The target was a PDZ domain of human Disks large homolog 1.

Target sequence: EITLERGNSGLGFSIAGGTDNPHIGDDSSIFITKIITGGAAAQDGRLRVNDCILRVNEVDVRDVTHSKAVEALKEAGSIVRLYVKRR

Starting antibody Fv: VH: QVQLVQSGAEVKKPGSSVKVSCKASGYTFTSHYMSWVRQAPGQGLEWIGGIATDNGRANYNAKFQGRVTITVDKSTTTAYMELSSLRSEDTAVYFCAREDQTFEGDAMDVWGQGTTVTVSS VL: DIQMTQSPSSLSASVGDRVTITCKASQSIIHHLAWYQQKPGKAPKFLIYAASKRGSGVPDRFSGSGSGTDFTLTISSLQPEDFATYFCQQDLDLPWTFGQGTKLEIK

Computed backbone of the complex, before any changes:
């Protein structure tokens, strides 16, 4: 579990994947595509490119569309708890 | 309405420095990364660097490392780019641009009007 | 650095034509590609993000496609105001890099 505080320059990462956007084979996982230097994720230092996001706060994103995962991240508020698995 | 307003045109001699300002309005200044991009006459776009506006951490294109300093003043919601040791090939229009903070990318969704910097002897 | 190569460098077309511009990345950028429109003497204008998603207020005649290394901007029915230079840009990894531009001229 990684807890990030959004309130300044945002979370500072991007995602790909989702059930409507499978990436490698039929892997529909939501994964980190980049971490922006100076953002919350970079300052925290635990997230890595290609980490899979399993849950955002109370929202399970293991098997959701890309846009649903984006919505979960946008709606998470200023304190964002990410449950991630490293590939 | 979101707006980036840049300082006026500059004429500089080789070896000097220029500092361009970019005043942001219409949004929460600290919620977006700010980039600087230049365009030489008749040429394409070149990213100079950018800054996380909440904590002041800057990233620079290695081409400009050592000659460029990017800063912000949160109290005036203004970003600055200073380029030193100017050469004639630094003649260009310099743009500030706000990066849209989506989880799908950081495209530059709002641009300043541009600041022409002319370096001539 | 990730190099972005656009083609063609320029093209001429008539109002109403379907126009396609391509952009190739030197390595996979997944979907991290944006398109911009620039008219002479003006700042670039944001068109497309995430390879295929239109920015707010962008007419639906503009569409983007592609992933990985090969990307396309299509204008389905060219309008007089669309004559401009178009740039692609990758936003996967720093430094951000742009294609060299494609100038679209009226025939």
């Amino acid at each position: 579990e990684i807890t990030l505080e959004r309130g300044n320059s945002g979370l500072g990462f991007s995602i790909a994947g989702g059930t409507d956007n499978p990436h490698i084979g039929d892997d529909s996982s939501i994964f980190i595509t980049k971490i922006i230097t100076g953002g919350a994720a970079a300052q925290d230092g635990r997230l890595r490119v290609n980490d899979c996001i399993l849950r955002v706060n109370e929202v399970d994103v293991r098997d959701v569309t890309h846009s649903k995962a984006v919505e979960a991240l946008k709606e998470a508020g200023s304190i964002v708890r990410l449950y991630v698995k490293r590939r | 309405q979101v707006q980036l307003v840049q300082s006026g045109a500059e004429v500089k001699k080789p070896g000097s420095s220029v500092k361009v300002s970019c005043k942001a309005s219409g949004y929460t200044f600290t919620s977006h990364y700010m980039s600087w991009v230049r365009q030489a006459p008749g040429q394409g776009l070149e990213w100079i660097g950018g800054i996380a506006t909440d904590n002041g951490r800057a990233n620079y294109n290695a081409k400009f490392q050592g000659r460029v300093t990017i800063t912000v003043d949160k109290s005036t919601t203004t970003a600055y780019m200073e380029l030193s040791s100017l050469r004639s090939e630094d003649t260009a229009v310099y743009f500030c641009a706000r990066e849209d903070q989506t989880f799908e990318g950081d495209a530059m969704d709002v641009w300043g009007q541009g600041t022409t910097v002319t370096v001539s002897s | 650095d990730i190099q972005m190569t656009q083609s063609p460098s320029s093209l001429s077309a008539s109002v109403g034509d379907r126009v396609t511009i391509t952009c190739k990345a030197s390595q996979s950028i997944i979907h991290h590609l944006a398109w911009y429109q620039q008219k002479p003497g003006k700042a670039p204008k944001f068109l497309i993000y995430a390879a295929s998603k239109r920015g707010s207020g962008v007419p639906d005649r503009f569409s983007g496609s592609g992933s990985g290394t090969d990307f396309t901007l299509t204008i389905s029915s060219l309008q007089p105001e669309d004559f401009a230079t178009y740039f692609c840009q990758q936003d996967l990894d720093l430094p951000w890099t742009f294609g060299q531009g494609t100038k679209l001229e009226i025939k």

All structures and effects described here are a model's predictions, and none was verified by measurement.

The first candidate changed H:Arg57 to Ile in CDR-H2 (H: and L: mark the antibody's heavy and light chains, each numbered sequentially, and target residues have no prefix). The starting design could not be placed reliably on the target, so the arginine's contacts were unknown. The substitution was expected to enhance affinity, and this candidate became the working design. The isoleucine rested against Gly38, suggesting that a compact, nonpolar side chain suited this target loop better than a long, charged one.

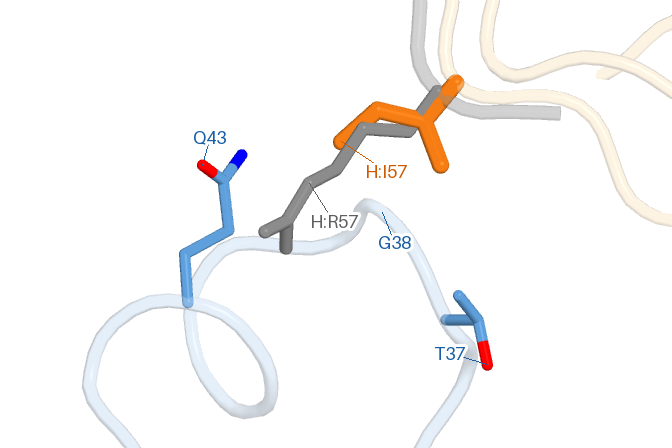
H:Arg57 to Ile near Thr37, Gly38 and Gln43, with the old side chain in gray, the new one in orange and target residues in blue. Only one of the repeated predictions is pictured each time, with dashes for its possible hydrogen bonds; the text goes by what most predictions agree on, which may be fewer bonds.

Next came H:His32 to Tyr and L:Leu94 to Asp, at positions with no consistent target contact. Together they were expected to enhance affinity, and both entered the working design. The tyrosine only grazed Ser9 and the aspartate Thr37, but H:Ile57 now reached Gln43 and H:Phe103 met Val70. The benefit may have been indirect, and neither substitution could be credited alone.

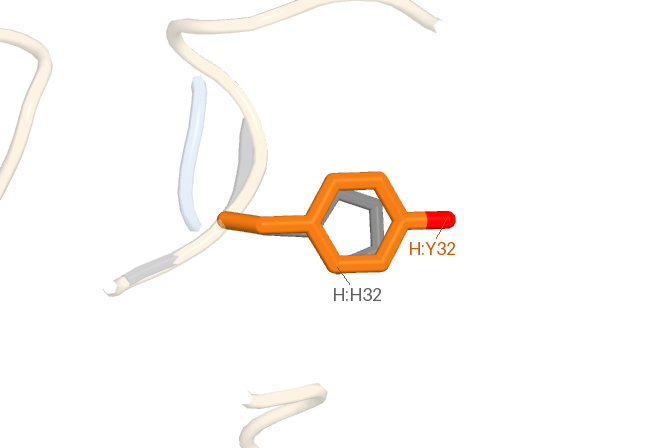
The site of H:His32 to Tyr.

In CDR-H1, H:Thr30 to His was paired with H:Ser31 to His. The threonine had brushed Asn8 and Ser9, while the serine hydrogen-bonded to the Asn8 backbone. Predicted affinity hardly moved, and the pair was not kept. Both histidines made only glancing contacts. New hydrogen bonds from CDR-H3 to Ser9 and Leu11 may have offset the packing lost at Gln43 and Val70.

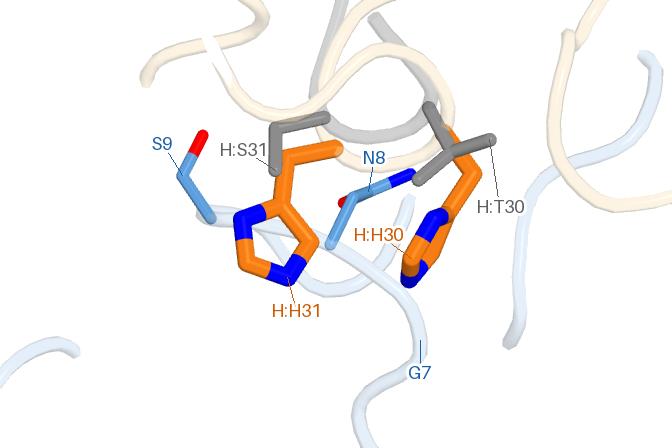
H:Thr30 to His and H:Ser31 to His beside Gly7, Asn8 and Ser9.

Another candidate combined H:Asn55 to Tyr with H:Asn59 to Ser. The former asparagine had hydrogen-bonded to the Gly38 backbone, and the latter lay against Thr37. With no real change in affinity expected, the working design stood. The tyrosine traded the hydrogen bond for packing against Gln43 and the serine still met Thr37, plausibly an even exchange.

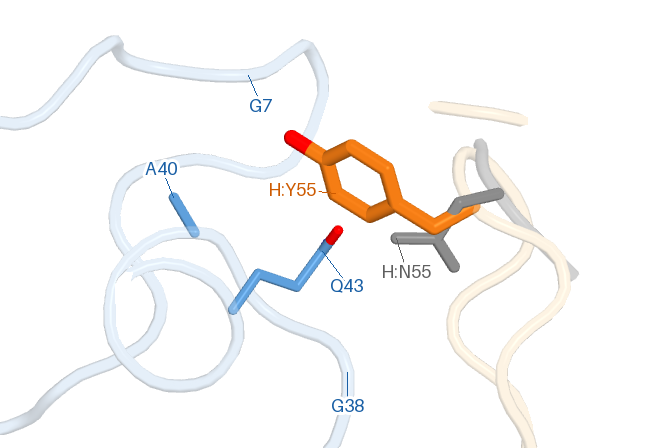
H:Asn55 to Tyr with Gly7, Gly38, Ala40 and Gln43.

H:Gly56 to Ser arrived with H:Gln101 to His. The glycine had no lasting contact, whereas the glutamine, in CDR-H3, leaned on Ile36. This pair was expected to enhance affinity slightly and was carried forward. The histidine also leaned on Ile36 and the serine found no partner, so the contacts did not explain the small gain.

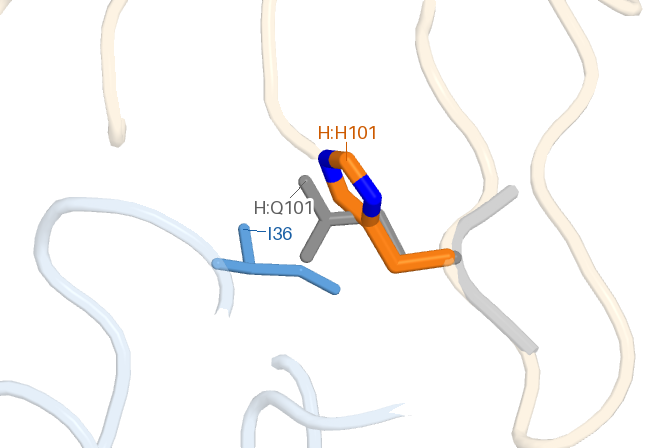
H:Gln101 to His next to Ile36.

The following candidate changed H:Thr30 to Ser, at the fringe of Asn8 and Ser9, and H:His101 to Asn, against Ile36. It was expected to reduce affinity and was set aside. The asparagine kept the Ile36 contact, and the serine's backbone bonded to Ser9. Elsewhere, H:Tyr33 swapped a backbone partner from Gly39 to Gly38, and L:Asp91 lost its salt bridge to Lys34, which may have outweighed the new bonds.

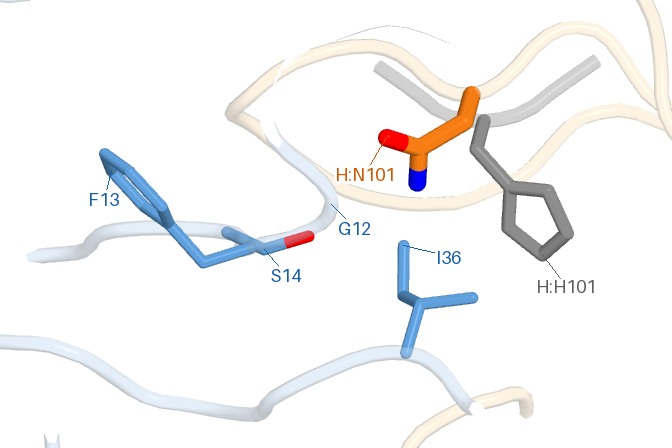
H:His101 to Asn among Gly12, Phe13, Ser14 and Ile36.

In CDR-L1, L:Ile30 to Gly and L:His31 to Gly replaced side chains that sat against Thr33 and Ala16, respectively. The expected effect was reduced affinity. L:Gly30 only skimmed His23, L:Gly31 had no stable contact, and the L:Asp91 salt bridge disappeared. Glycine offers no side chain for packing and makes loops more flexible, and either could have mattered.

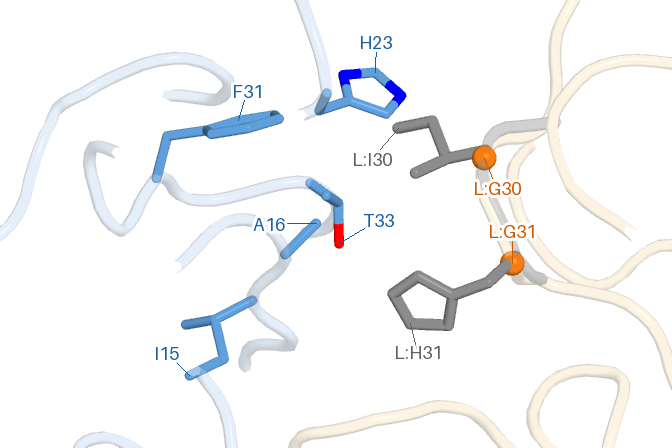
L:Ile30 to Gly and L:His31 to Gly near Ala16, His23, Phe31 and Thr33.

H:Asp106 to Glu lengthened another salt-bridge partner of Lys34, while L:Ile30 to Asn put a polar group where the isoleucine met Thr33. The combination was expected to reduce affinity. The glutamate kept the bridge and added a hydrogen bond to Ser14, and the asparagine still touched Thr33, but L:Leu92 no longer did. Poorer nonpolar cover around Thr33 was a possible cause, though neither substitution was tested alone.

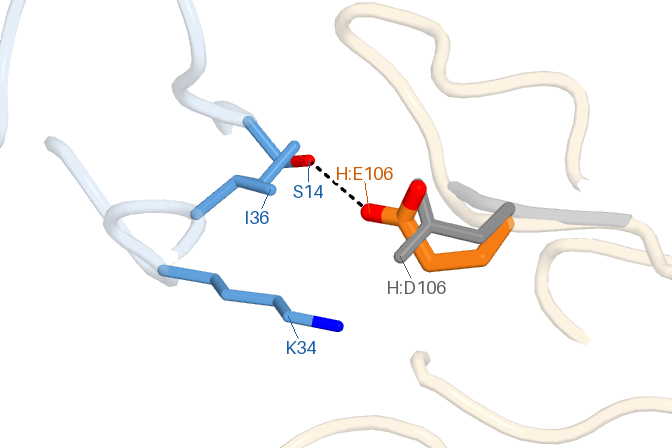
H:Asp106 to Glu with Ser14, Lys34 and Ile36.

In CDR-L3, L:Leu92 to Gln was joined by L:Asp94 to Ser. The leucine had packed against Thr33, and the aspartate had just reached Thr37. Affinity was predicted to fall. The glutamine hydrogen-bonded to the Thr33 backbone and the serine lost touch with the target, while CDR-H3 gave up packing against His66 and Val70. The light-chain changes may therefore have shifted how the heavy chain met that helix.

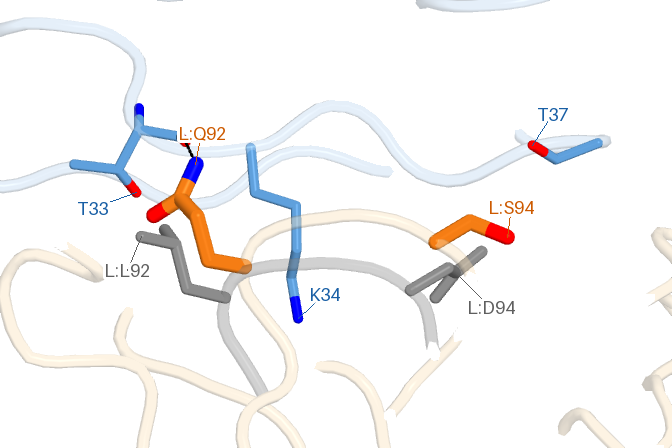
L:Leu92 to Gln and L:Asp94 to Ser alongside Thr33, Lys34 and Thr37.

H:Phe103 to Leu was tried by itself. The ring had nestled among Leu11, Phe13, Val70, Leu73 and Lys74, with the residue's backbone hydrogen-bonded to that of Ile15. Expected affinity stayed about level, and phenylalanine was retained. Leucine preserved the backbone bond and still reached Phe13, Val70 and Leu73, so a smaller hydrophobic side chain apparently filled enough of this pocket.

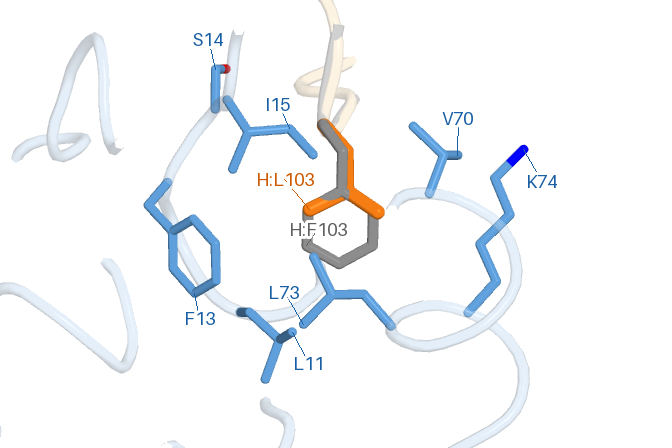
H:Phe103 to Leu amid Leu11, Phe13, Ile15, Val70, Leu73 and Lys74.

The next pair was H:Asn55 to Ser, at the hydrogen bond to Gly38, and H:His101 to Ser, at the Ile36 contact. These were expected to reduce affinity slightly. H:Ser55 maintained its bond, but H:Ser101 scarcely reached Ile36, and H:Tyr33 lost its bonds to the Thr37 and Gly39 backbone. Fresh hydrogen bonds to Asn8 and Ser9 elsewhere may have softened the loss.

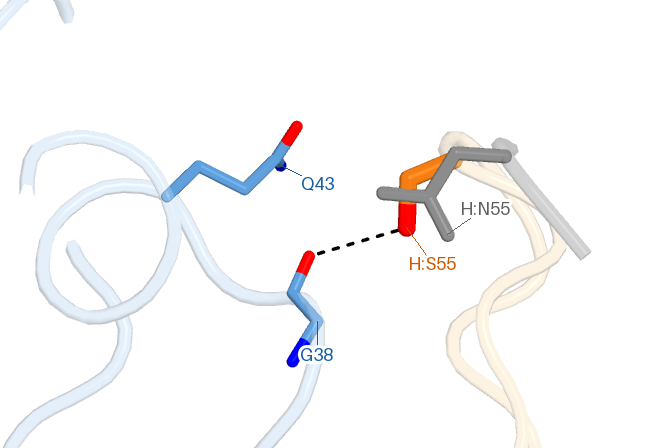
H:Asn55 to Ser beside Gly38 and Gln43.

H:Tyr33 to Thr was then combined with H:His101 to Tyr. H:Tyr33 had lain across Ser9, Ile36 and Thr37 while bonding to the backbone of Thr37 and Gly39, and the histidine had touched Ile36. This candidate was expected to reduce affinity. The new tyrosine bonded to Ser9 and covered Gly12 and Ile36, but the threonine made no dependable contact. The L:Asp91 salt bridge and the packing of H:Glu104 against His66 also went, so the losses probably exceeded the local gains.

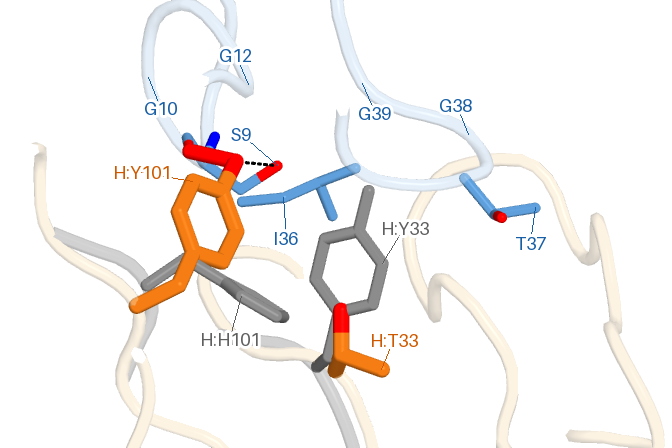
H:Tyr33 to Thr and H:His101 to Tyr near Ser9, Gly12 and the Ile36 to Gly39 loop.

Both H:Asp100 to Asn and H:Asp106 to Leu removed negative charge from CDR-H3. H:Asp100 had no regular partner on the target, whereas H:Asp106 paired with Lys34. Affinity was expected to be essentially unchanged, and neither substitution was adopted. The asparagine stayed unengaged and the leucine only brushed Lys34, hinting that this particular salt bridge was dispensable.

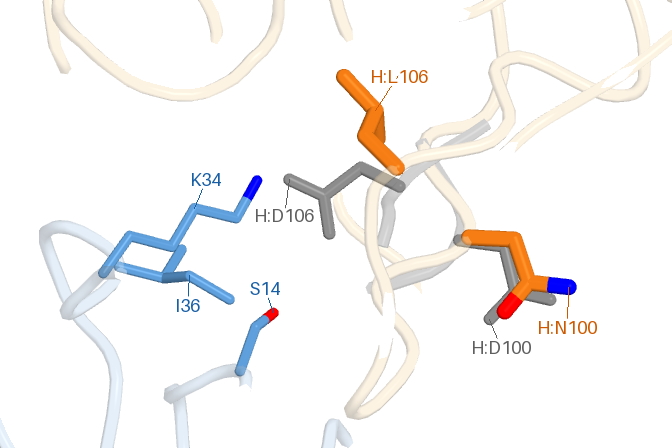
H:Asp100 to Asn and H:Asp106 to Leu with Ser14, Lys34 and Ile36.

On its own, H:Tyr33 to Met replaced the ring that spanned Ser9, Ile36 and Thr37. The prediction was for similar affinity, so tyrosine stayed. Methionine packed only against Ile36, without the hydrogen bonds, while H:Ala52 met Gly38 and L:Ile30 met Phe31. Nonpolar packing seemed able to compensate for the missing polar contacts.

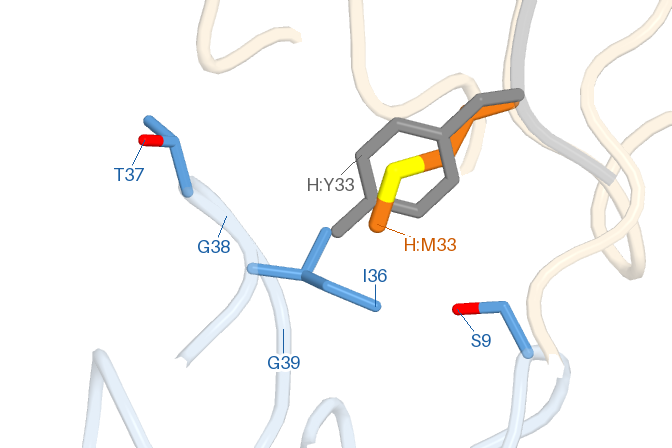
H:Tyr33 to Met facing Ser9, Ile36, Thr37, Gly38 and Gly39.

H:His101 to Ser returned as a single substitution, again at the Ile36 contact. Alone, it was expected to reduce affinity. The serine made only marginal contact with Ile36, suggesting that it was too short for the position. Reach may not have been everything, since asparagine had kept this contact in an earlier pair that was also predicted to bind less well.

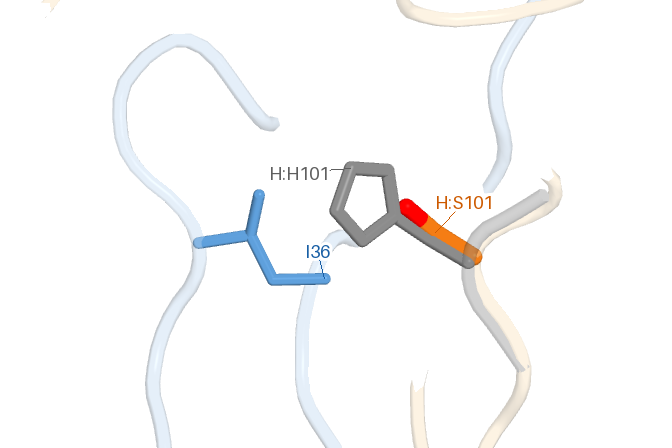
H:His101 to Ser next to Ile36.

Another candidate made the substitutions H:Tyr33 to Ile and H:Phe103 to Asp, replacing the ring on the Ile36 loop and the ring in the pocket between Phe13 and Leu73. A large reduction in affinity was expected. The isoleucine just grazed Ser9 and Ile36, and the aspartate held the Ile15 backbone bond but none of the packing. Placing a charge at a hydrophobic pocket is usually costly and likely contributed, although the change at H:33 could have shared the blame.

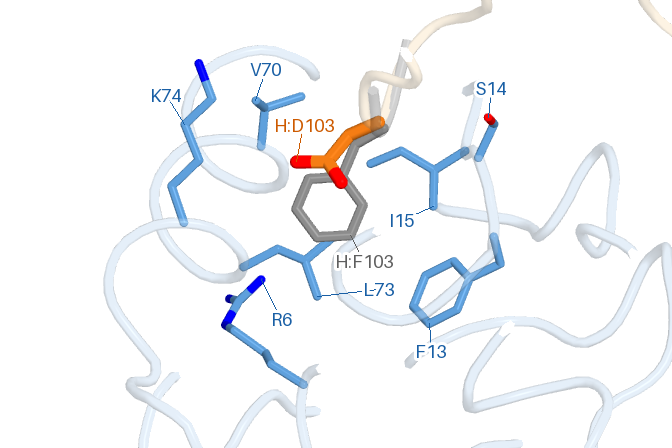
H:Phe103 to Asp with Arg6, Phe13, Ile15, Val70, Leu73 and Lys74.

H:Ile57 to Arg restored the starting residue where isoleucine touched Gly38, and H:Phe103 to Tyr added a hydroxyl to the ring in the pocket. Together they were expected to reduce affinity. The arginine lay against Gly38 and Gln43, and the tyrosine kept the pocket contacts while bonding to Arg6, but L:Asp91 lost its salt bridge and L:Leu92 left Thr33. Given the first candidate, arginine was a plausible culprit, and the tyrosine's own effect remained unresolved.

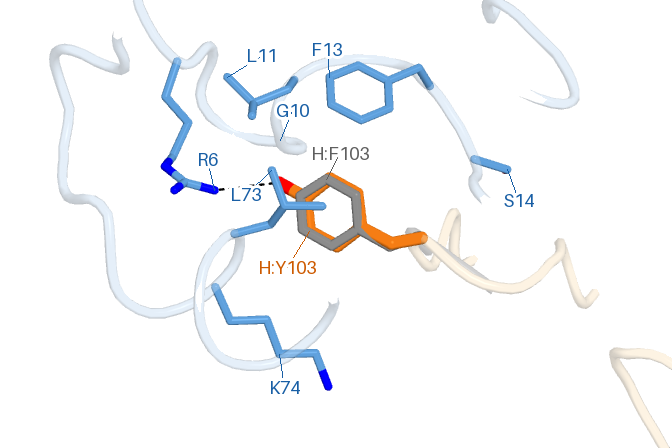
H:Phe103 to Tyr among Arg6, Leu11, Phe13, Leu73 and Lys74.

H:Glu104 to Arg was paired with L:His32 to Arg. The glutamate had hydrogen-bonded to His66 and rested against it and Val70, while the histidine had bonded to Thr33 and lain against it and Lys34. The pair was expected to reduce affinity sharply. No reliable binding arrangement emerged, leaving no new contacts to inspect. Bulky positive side chains may have crowded the interface or been repelled near Lys34, but their effects could not be separated.

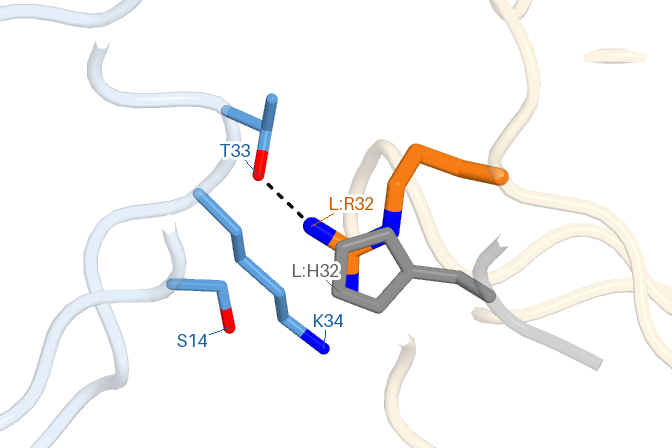
L:His32 to Arg near Ser14, Thr33 and Lys34.

H:Asp106 to Leu was also tested alone, replacing the aspartate that paired with Lys34. It left predicted affinity about where it was, and the working design was unchanged. The leucine made only slight contact with the lysine, again suggesting that this bridge added little, perhaps because pairing the charges barely repaid the cost of taking them out of water.

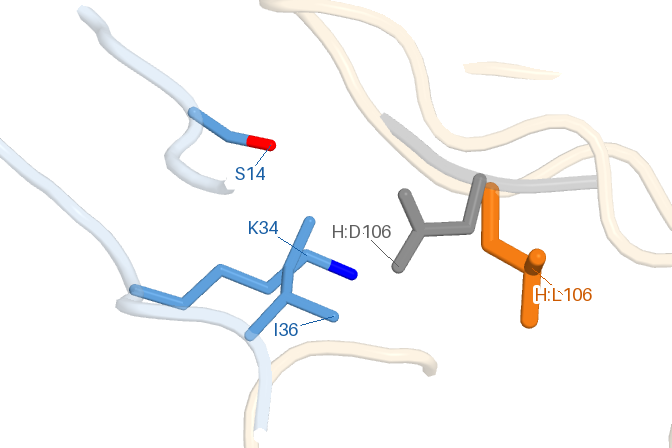
H:Asp106 to Leu beside Ser14, Lys34 and Ile36.

The best design overall carried H:His32 to Tyr, H:Gly56 to Ser, H:Arg57 to Ile, H:Gln101 to His and L:Leu94 to Asp. Together these were expected to enhance affinity greatly over the start, and the interface was modelled with moderate confidence.

Final antibody Fv: VH: QVQLVQSGAEVKKPGSSVKVSCKASGYTFTSYYMSWVRQAPGQGLEWIGGIATDNSIANYNAKFQGRVTITVDKSTTTAYMELSSLRSEDTAVYFCAREDHTFEGDAMDVWGQGTTVTVSS VL: DIQMTQSPSSLSASVGDRVTITCKASQSIIHHLAWYQQKPGKAPKFLIYAASKRGSGVPDRFSGSGSGTDFTLTISSLQPEDFATYFCQQDLDDPWTFGQGTKLEIK

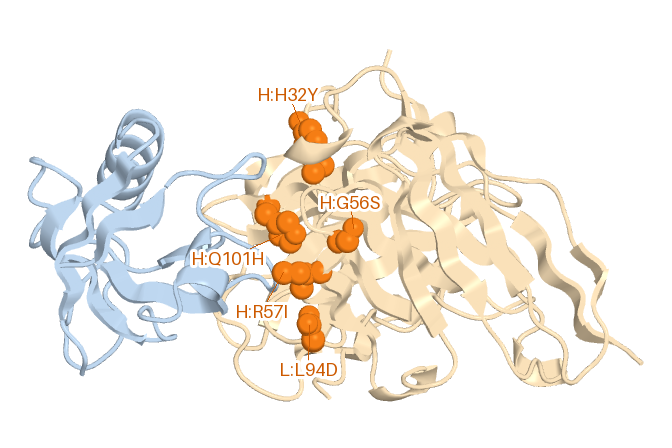
The whole final complex, with the target in pale blue, the antibody in pale orange and side chains that differ from the start as orange spheres.

The predictions favored a binder that paired its backbone with Ile15 and placed a hydrophobic side chain in the pocket lined by Phe13 and Leu73, with Phe or Leu serving at H:103. Along the loop from Ile36 to Gly39, they favored Ile over Arg at H:57, His over Ser at H:101, and a residue at H:33 able to pack against Ile36, such as Tyr or Met.

The preferred arrangement also kept H:Glu104 against His66, L:His31 against Ala16, and L:Ile30, L:His32 and L:Leu92 around Thr33, although the evidence for these came from paired substitutions. At Lys34, the acidic L:Asp91 appeared to matter more than H:Asp106: loss of its salt bridge repeatedly accompanied lower predicted affinity, though it was never substituted itself, while H:106 tolerated leucine. The predictions argued against stripping the CDR-L1 contacts down to glycine, and most strongly against Asp in the pocket combined with Ile at H:33, or arginines at both H:104 and L:32.